The target was a VapC ribonuclease from a DPANN-group archaeon, possibly a single domain of the protein, and the binder was an antibody Fv.

Target sequence: MTLLLDTSVLIAIEKKEAHIKEKLNQIRKQHQTIPAISLITYTEMITGYKKREIKNQEKAIGFLNNFTFLPATKETATILANLKYTYDQKGNTPSLADLFIAAQAKEHHLTLITKDKDFERIDEIDKIILA

Starting Fv: VH: DVQLQESGPSLVKPSQTLSLTCSVTGDSIAFMSSSWIRKFPGNRLEYMGYVNPNGKTYYNPSLKSRISITRDTSKNQYYLDLNSVTTEDTATYYCANRYLVYWGQGTLVTVSA VL: DIVLTQSPATLSVTPGNSVSLSCRASQSVGGDLHWYQQKSHESPRLLIKYYGFRASGIPSRFSGSGSGTDFTLSINSVETEDFGMYFCQQGFSKIYTFGGGTKLEIK

Folding the sequences together gives this model.
Amino acid sequence: MTLLLDTSVLIAIEKKEAHIKEKLNQIRKQHQTIPAISLITYTEMITGYKKREIKNQEKAIGFLNNFTFLPATKETATILANLKYTYDQKGNTPSLADLFIAAQAKEHHLTLITKDKDFERIDEIDKIILA
Amino acid sequence: DVQLQESGPSLVKPSQTLSLTCSVTGDSIAFMSSSWIRKFPGNRLEYMGYVNPNGKTYYNPSLKSRISITRDTSKNQYYLDLNSVTTEDTATYYCANRYLVYWGQGTLVTVSA
Amino acid sequence: DIVLTQSPATLSVTPGNSVSLSCRASQSVGGDLHWYQQKSHESPRLLIKYYGFRASGIPSRFSGSGSGTDFTLSINSVETEDFGMYFCQQGFSKIYTFGGGTKLEIK
């Protein structure tokens, strides 16, 4: 099973947060696949690099190349529309970015690893929410 | 590659508890939802329930007073207990992941006196 | 419960001909409708995801379509290995449900 990591987890990895690294190492010992990142996660990371005006963006982008990038597809769009319709009916809809991440997790049968508690209410996906 | 395999008795007497084990290799059940499905004689499929990575369970309302799904993440196994069985519980039982992409081979359990 | 009604219950076809199998949902499933094949003594095999997207490794003679409550699995030029049971499944609700199945058999 391939894992899907979001921006919150990628930032924690870049900052070398010990507890996140330990949890991810435990998870990775139990399966050997390269983790995936959403189009949204890639976008957010690049945006952050641009805002911080880091000296070597090419090296920072190289960090992102350690992950499998998930492009948008018509299947992604179909699942996203289903999720948005469902949560619009319930009220209090998750952000489109969060629903997009969830859609790619469903599309590729992935487990989302995140620090963002907002994903707890998205029942359609498997997720592990890190403290 | 993810593989699932059911094990347990092939014959259970009425009023007893049907207990099955799913052994999983190629991925950890600590990080994926794990489900049970059954197929009755006559080819009707029933989704019985699942347990998610945080240990929370969801059961088919038709079974909720009789069904228990548990797991042992250290053994990478999860379990079905179905209490107070009758002949109507005779079926082929499958374990599968939540997305119903990976299935076990199935095990026939007959309930008879 | 979301009830899925499959028709016909049995479909007899000569290899080389094309067929369509129907699945109707009792309420909208938001396109969260999937198709499975099950041959004798095998576990179900995912064919079509989200009504229209072939699963990995599925031959192009299988296609799916539909919207809302009405869904179709099409098999173009049926081959002898295609005979068996076909089930639709909805993933919209927390507890999934399956259609009653269509048996595809040789004419």

The site ran from a helical face bearing E75, T78, I79, N82 and K106, across the H109–T111 segment, to the N-terminus, I27–H31 and the acidic D123–D126 loop. Antibody residues carry H: or L: for the heavy or light chain and are numbered sequentially along each; target residues have no prefix. Every effect reported here rests on a computed assessment of a predicted interface, and nothing was measured. Each variant was compared with the template, the best design at that point.

H:Y99R, in CDR-H3, was favored by the calculation and became the template. The tyrosine had lain against K106 and H109 and hydrogen-bonded to the D126 backbone, whereas the arginine only grazed D123. Neighboring H:R98 traded a backbone hydrogen bond at D123 for one at H109, and L:K49 settled against E75. A positive charge may suit the acidic loop, but the arginine's own contacts did not explain the gain.

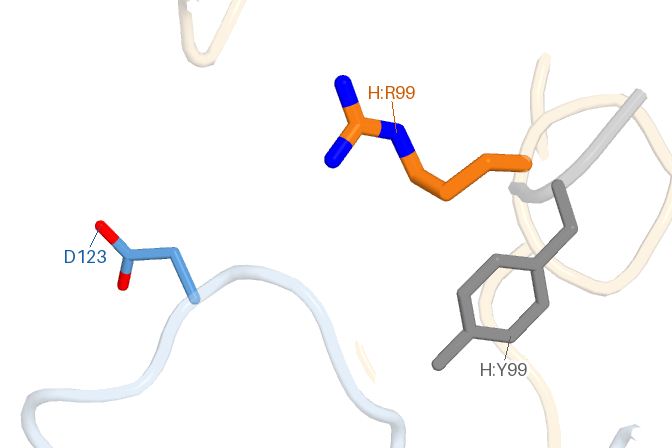
H:Y99R near target D123, with the old binder overlaid on the new pose; close-ups show old side chains in gray, new ones in orange and target residues in blue. Each close-up shows one of several predicted models, with close polar atoms joined by dashes; the text goes by what most predictions agree on, which may be fewer bonds.

For L:S28D + L:D32Y, both in CDR-L1, the predicted effect was negative. Position 28 hydrogen-bonded to Y85 either way. L:D32 had only brushed N82 in this template, and the tyrosine rested on N82 and K106. H:R99 gained a salt bridge to D126, while L:K49 lost its packing on E75. Removing an acid near K106 may have outweighed the added contact.

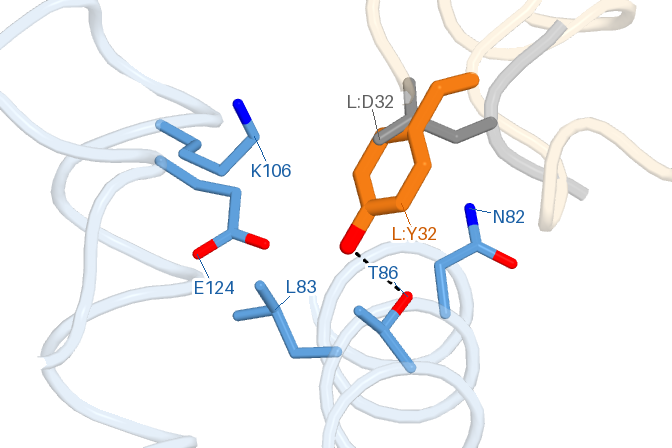
L:D32Y with target N82, L83, T86, K106 and E124.

The calculation disfavored L:G31N + L:K49Y. In CDR-L1, the asparagine reached T78 and made a backbone hydrogen bond to N82, which the glycine had scarcely met. At framework position 49, tyrosine still lay against E75 but replaced a salt bridge with a neutral hydrogen bond, a plausible source of the loss.

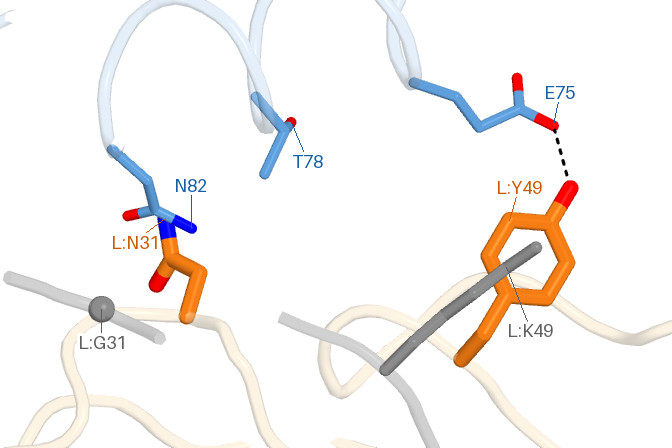
L:K49Y and L:G31N with target E75, T78 and N82.

H:F31Y + L:F53W was also disfavored. The CDR-H1 tyrosine kept I27, I128 and the backbone hydrogen bond to T111, but no longer packed against H31 or T111. The CDR-L2 tryptophan retained K74 and E75 and lost T78. Both larger rings touched less of the target, suggesting a poorer fit.

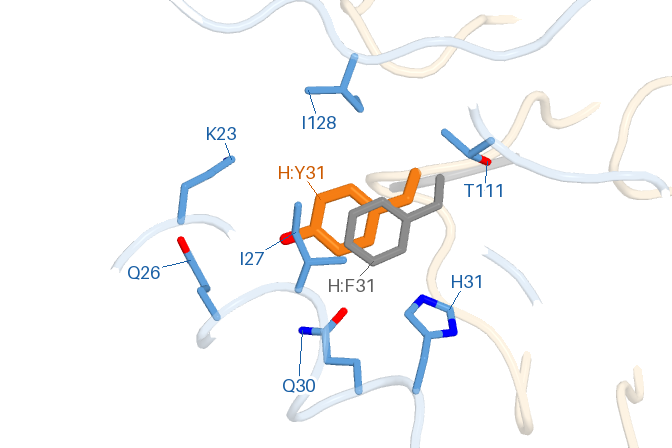
H:F31Y among target I27, Q30, H31, T111 and I128.

H:F31L + L:K94I had a positive predicted effect and was carried forward. Leucine preserved the I27 contact and the backbone bond to T111, giving up the ring's other packing. In CDR-L3, isoleucine exchanged a salt bridge with D123 for packing along D123 and E124. New hydrogen bonds joined H:S28 to Q30 and H:R98 to T2, and H:M32 met L110. The smaller leucine may have let the heavy chain seat better, although neither mutation was tested alone.

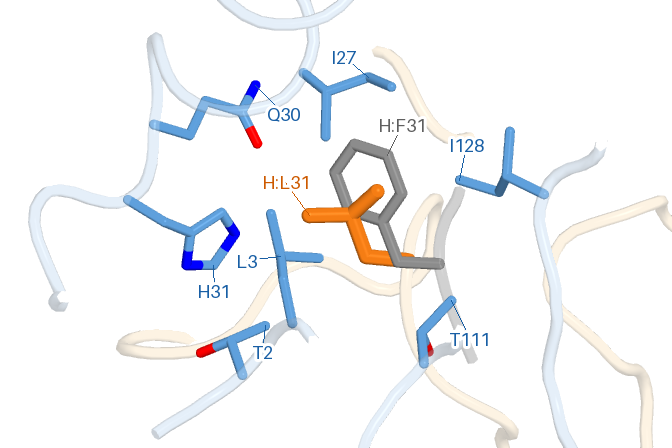
H:F31L with target T2, L3, I27, Q30, H31, T111 and I128.

H:R98W + H:V101Y, in CDR-H3, was strongly disfavored. The arginine had hydrogen-bonded to T2 and the backbones of M1 and H109. Tryptophan spread over T2, H109–T111 and D126 without making those bonds, and H:M32 lost T2 and L110. Position 101 stayed against H109 as either residue. Broad aromatic contact was probably a poor substitute for arginine's hydrogen-bond donors.

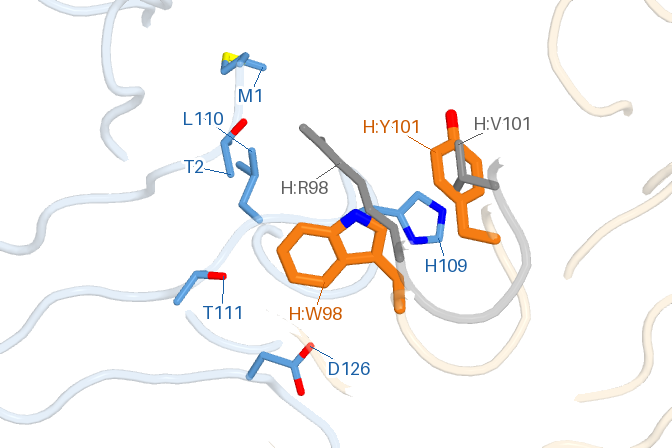
H:R98W and H:V101Y with target M1, T2, H109, L110, T111 and D126.

L:G31L left the prediction essentially unchanged and was not kept. Leucine rested on T78, which glycine had only skimmed, and L:Y51 reached T78 too. The backbone hydrogen bond to N82 merely moved from L:G30 to position 31, and the extra packing brought no evident benefit.

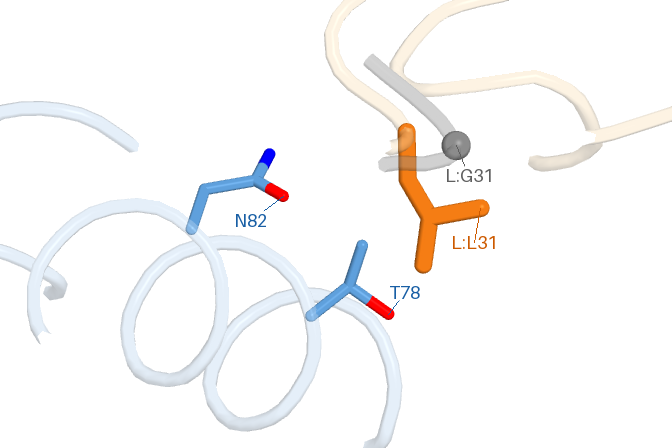
L:G31L beside target T78 and N82.

L:G52S was neutral as well, and the template stood. Neither residue at this CDR-L2 position made lasting contact with the target, so the new hydroxyl had no partner there.

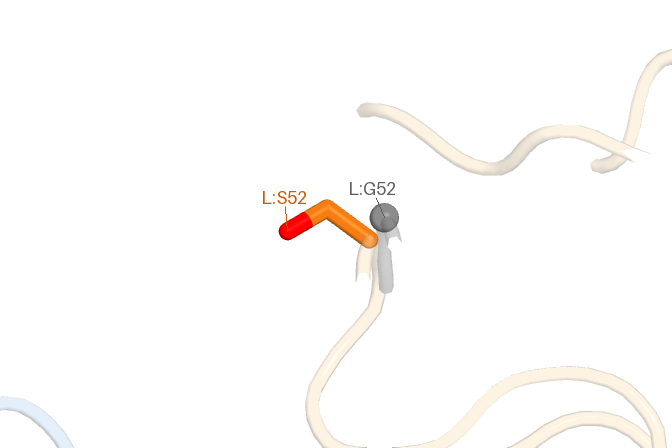
L:G52S, with no target residue near enough to be drawn.

The predicted effect of L:D32Y + L:Y50V was strongly negative. In this template L:D32 formed a salt bridge with K106, which tyrosine replaced with packing on K106 and N82. In CDR-L2, valine held I79 but fell short of E75. L:Y51 gained T78 and N82, but the hydrogen bonds from L:G30 to N82 and H:R98 to T2 disappeared. Losing the charge pair and the ring's reach together probably accounted for the drop.

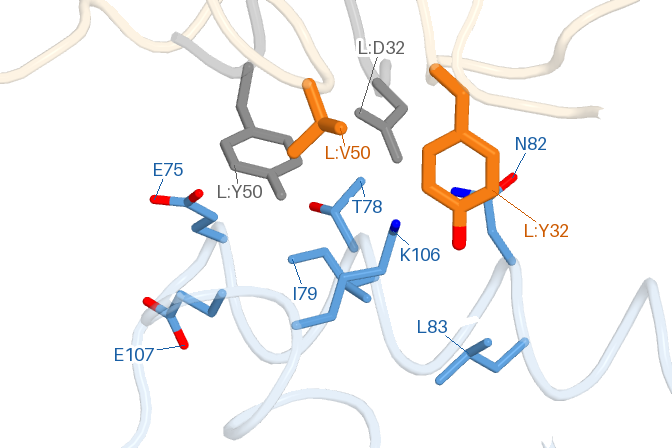
L:Y50V and L:D32Y with target E75, T78, I79, N82, K106 and E107.

H:S28Q + H:N52W was heavily disfavored by the calculation. In CDR-H1, glutamine lay against Q30 and H31 but lacked the serine's hydrogen bond to Q30. In CDR-H2, an asparagine at the fringe of D126 became a tryptophan against D123, and H:R99 gained polar contacts with both aspartates. The lost bond, or bulk beside the acidic loop, may have mattered, but the contacts did not account for so large an effect.

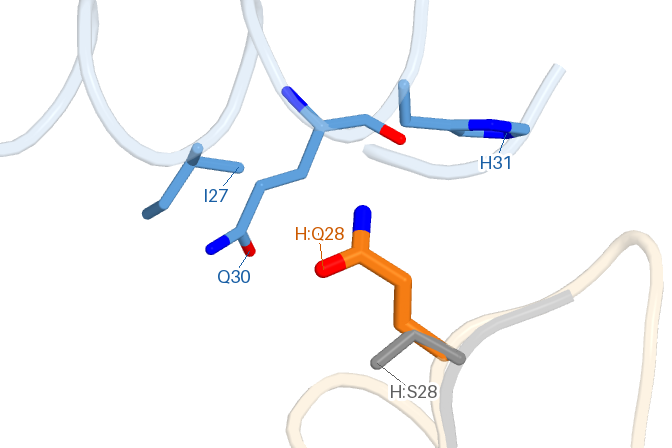
H:S28Q with target I27, Q30 and H31.

H:N54Y + L:F53H made little predicted difference and was set aside. At CDR-H2 position 54, a hydrogen bond to the K127 backbone gave way to one with the I129 backbone. The histidine kept E75 and released K74, while H:L31 picked up I128. These looked like roughly even exchanges.

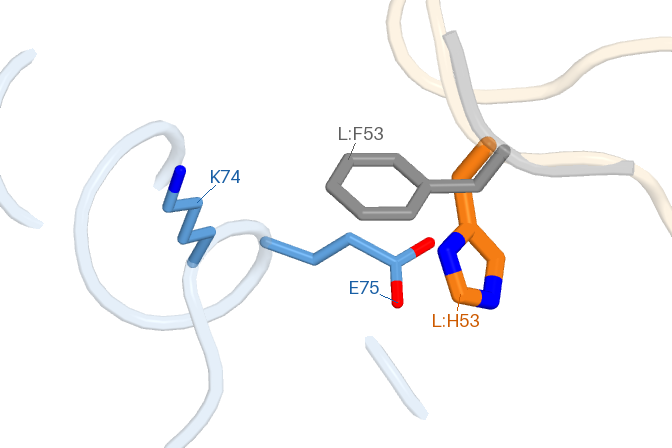
L:F53H beside target K74 and E75.

For L:G30M + L:D32V, the calculation gave a large negative effect. Methionine reached Y85, but the glycine's backbone hydrogen bond to N82 was gone. Valine hardly met N82 and could not replace the salt bridge to K106. Packing by H:R98 on H109 and L:K49 on E75 also lapsed. Hydrophobic side chains appeared ill suited to anchoring CDR-L1 on this polar patch.

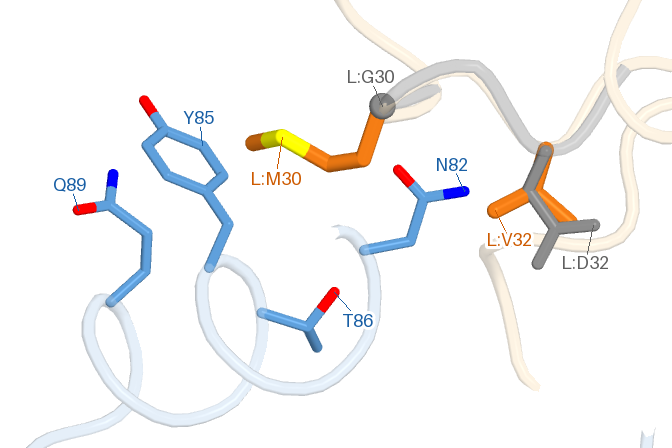
L:G30M and L:D32V with target N82, Y85, T86 and Q89, the old binder overlaid on the new pose.

L:D32E + L:F53G was favored and became the template. Glutamate kept the K106 salt bridge and, longer by a methylene, also hydrogen-bonded to N82. Glycine abandoned the phenylalanine's contacts with K74 and E75, and H:Y58 gained packing on D123. The glutamate's reach offered the simplest explanation, though removing the ring may also have helped.

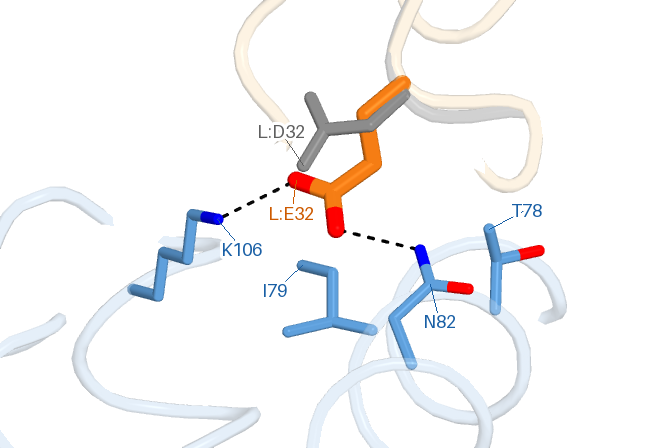
L:D32E with target T78, I79, N82 and K106.

H:N54D + L:Y50H had a negative predicted effect. Aspartate lost the bond to the K127 backbone, perhaps because it lacks asparagine's amide donor, and histidine lost the tyrosine's hold on E75 and I79. Neither stayed in steady contact with the target. New hydrogen bonds from L:K49 to H109 and the E107 backbone apparently did not compensate.

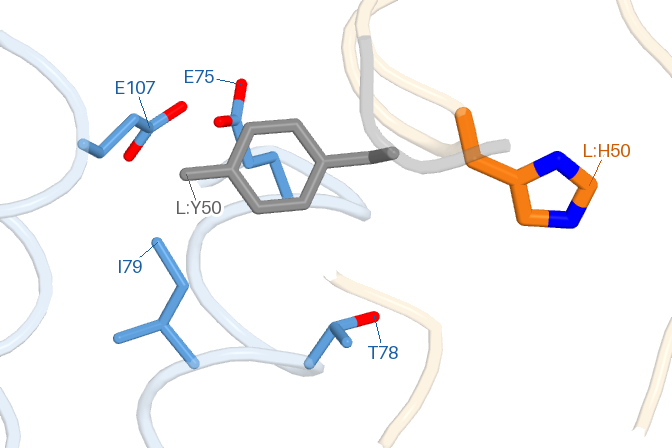
L:Y50H with target E75, T78, I79 and E107.

The best design combined H:F31L + H:Y99R + L:D32E + L:F53G + L:K94I. The calculation favored it greatly over the start, and its interface was predicted with confidence.

Final Fv: VH: DVQLQESGPSLVKPSQTLSLTCSVTGDSIALMSSSWIRKFPGNRLEYMGYVNPNGKTYYNPSLKSRISITRDTSKNQYYLDLNSVTTEDTATYYCANRRLVYWGQGTLVTVSA VL: DIVLTQSPATLSVTPGNSVSLSCRASQSVGGELHWYQQKSHESPRLLIKYYGGRASGIPSRFSGSGSGTDFTLSINSVETEDFGMYFCQQGFSIIYTFGGGTKLEIK

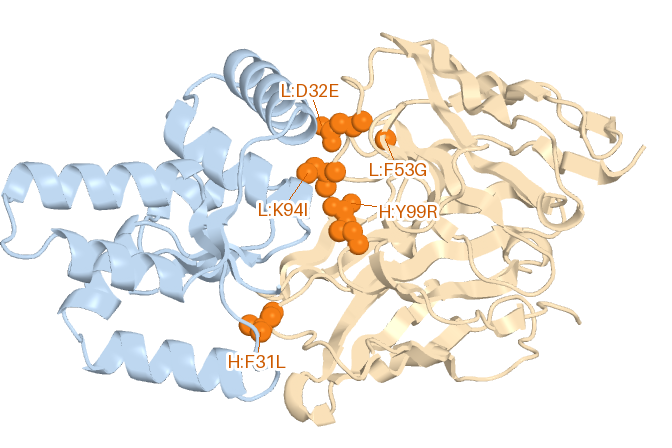
The final complex, with the target in pale blue, the binder in pale orange and side chains that differ from the start as orange spheres.

The predictions favored a binder that matched this target's polar groups, though most mutations were paired and individual roles remain inferences. On the helical face, that meant an acid at L:32, preferably glutamate, for K106 and N82; lysine at L:49 for E75; tyrosine at L:50 across E75 and I79; and glycine at L:30, with its backbone bonded to N82. Near the N-terminus, they favored arginine at H:98 for M1, T2 and H109, serine at H:28 for Q30, and a compact hydrophobe at H:31 against I27. Around the acidic loop, the best design had arginine at H:99 and isoleucine at L:94, with H:S33 bonded to D126, H:K56 and H:Y58 to D123, and H:N54 to the K127 backbone.

L:53 needed no ring, and side chains added at L:31 or L:52 offered no predicted gain. The changes to avoid were removing the charge at L:32, L:49 or H:98, shrinking L:Y50, and introducing tryptophan, which was disfavored in every variant that carried it.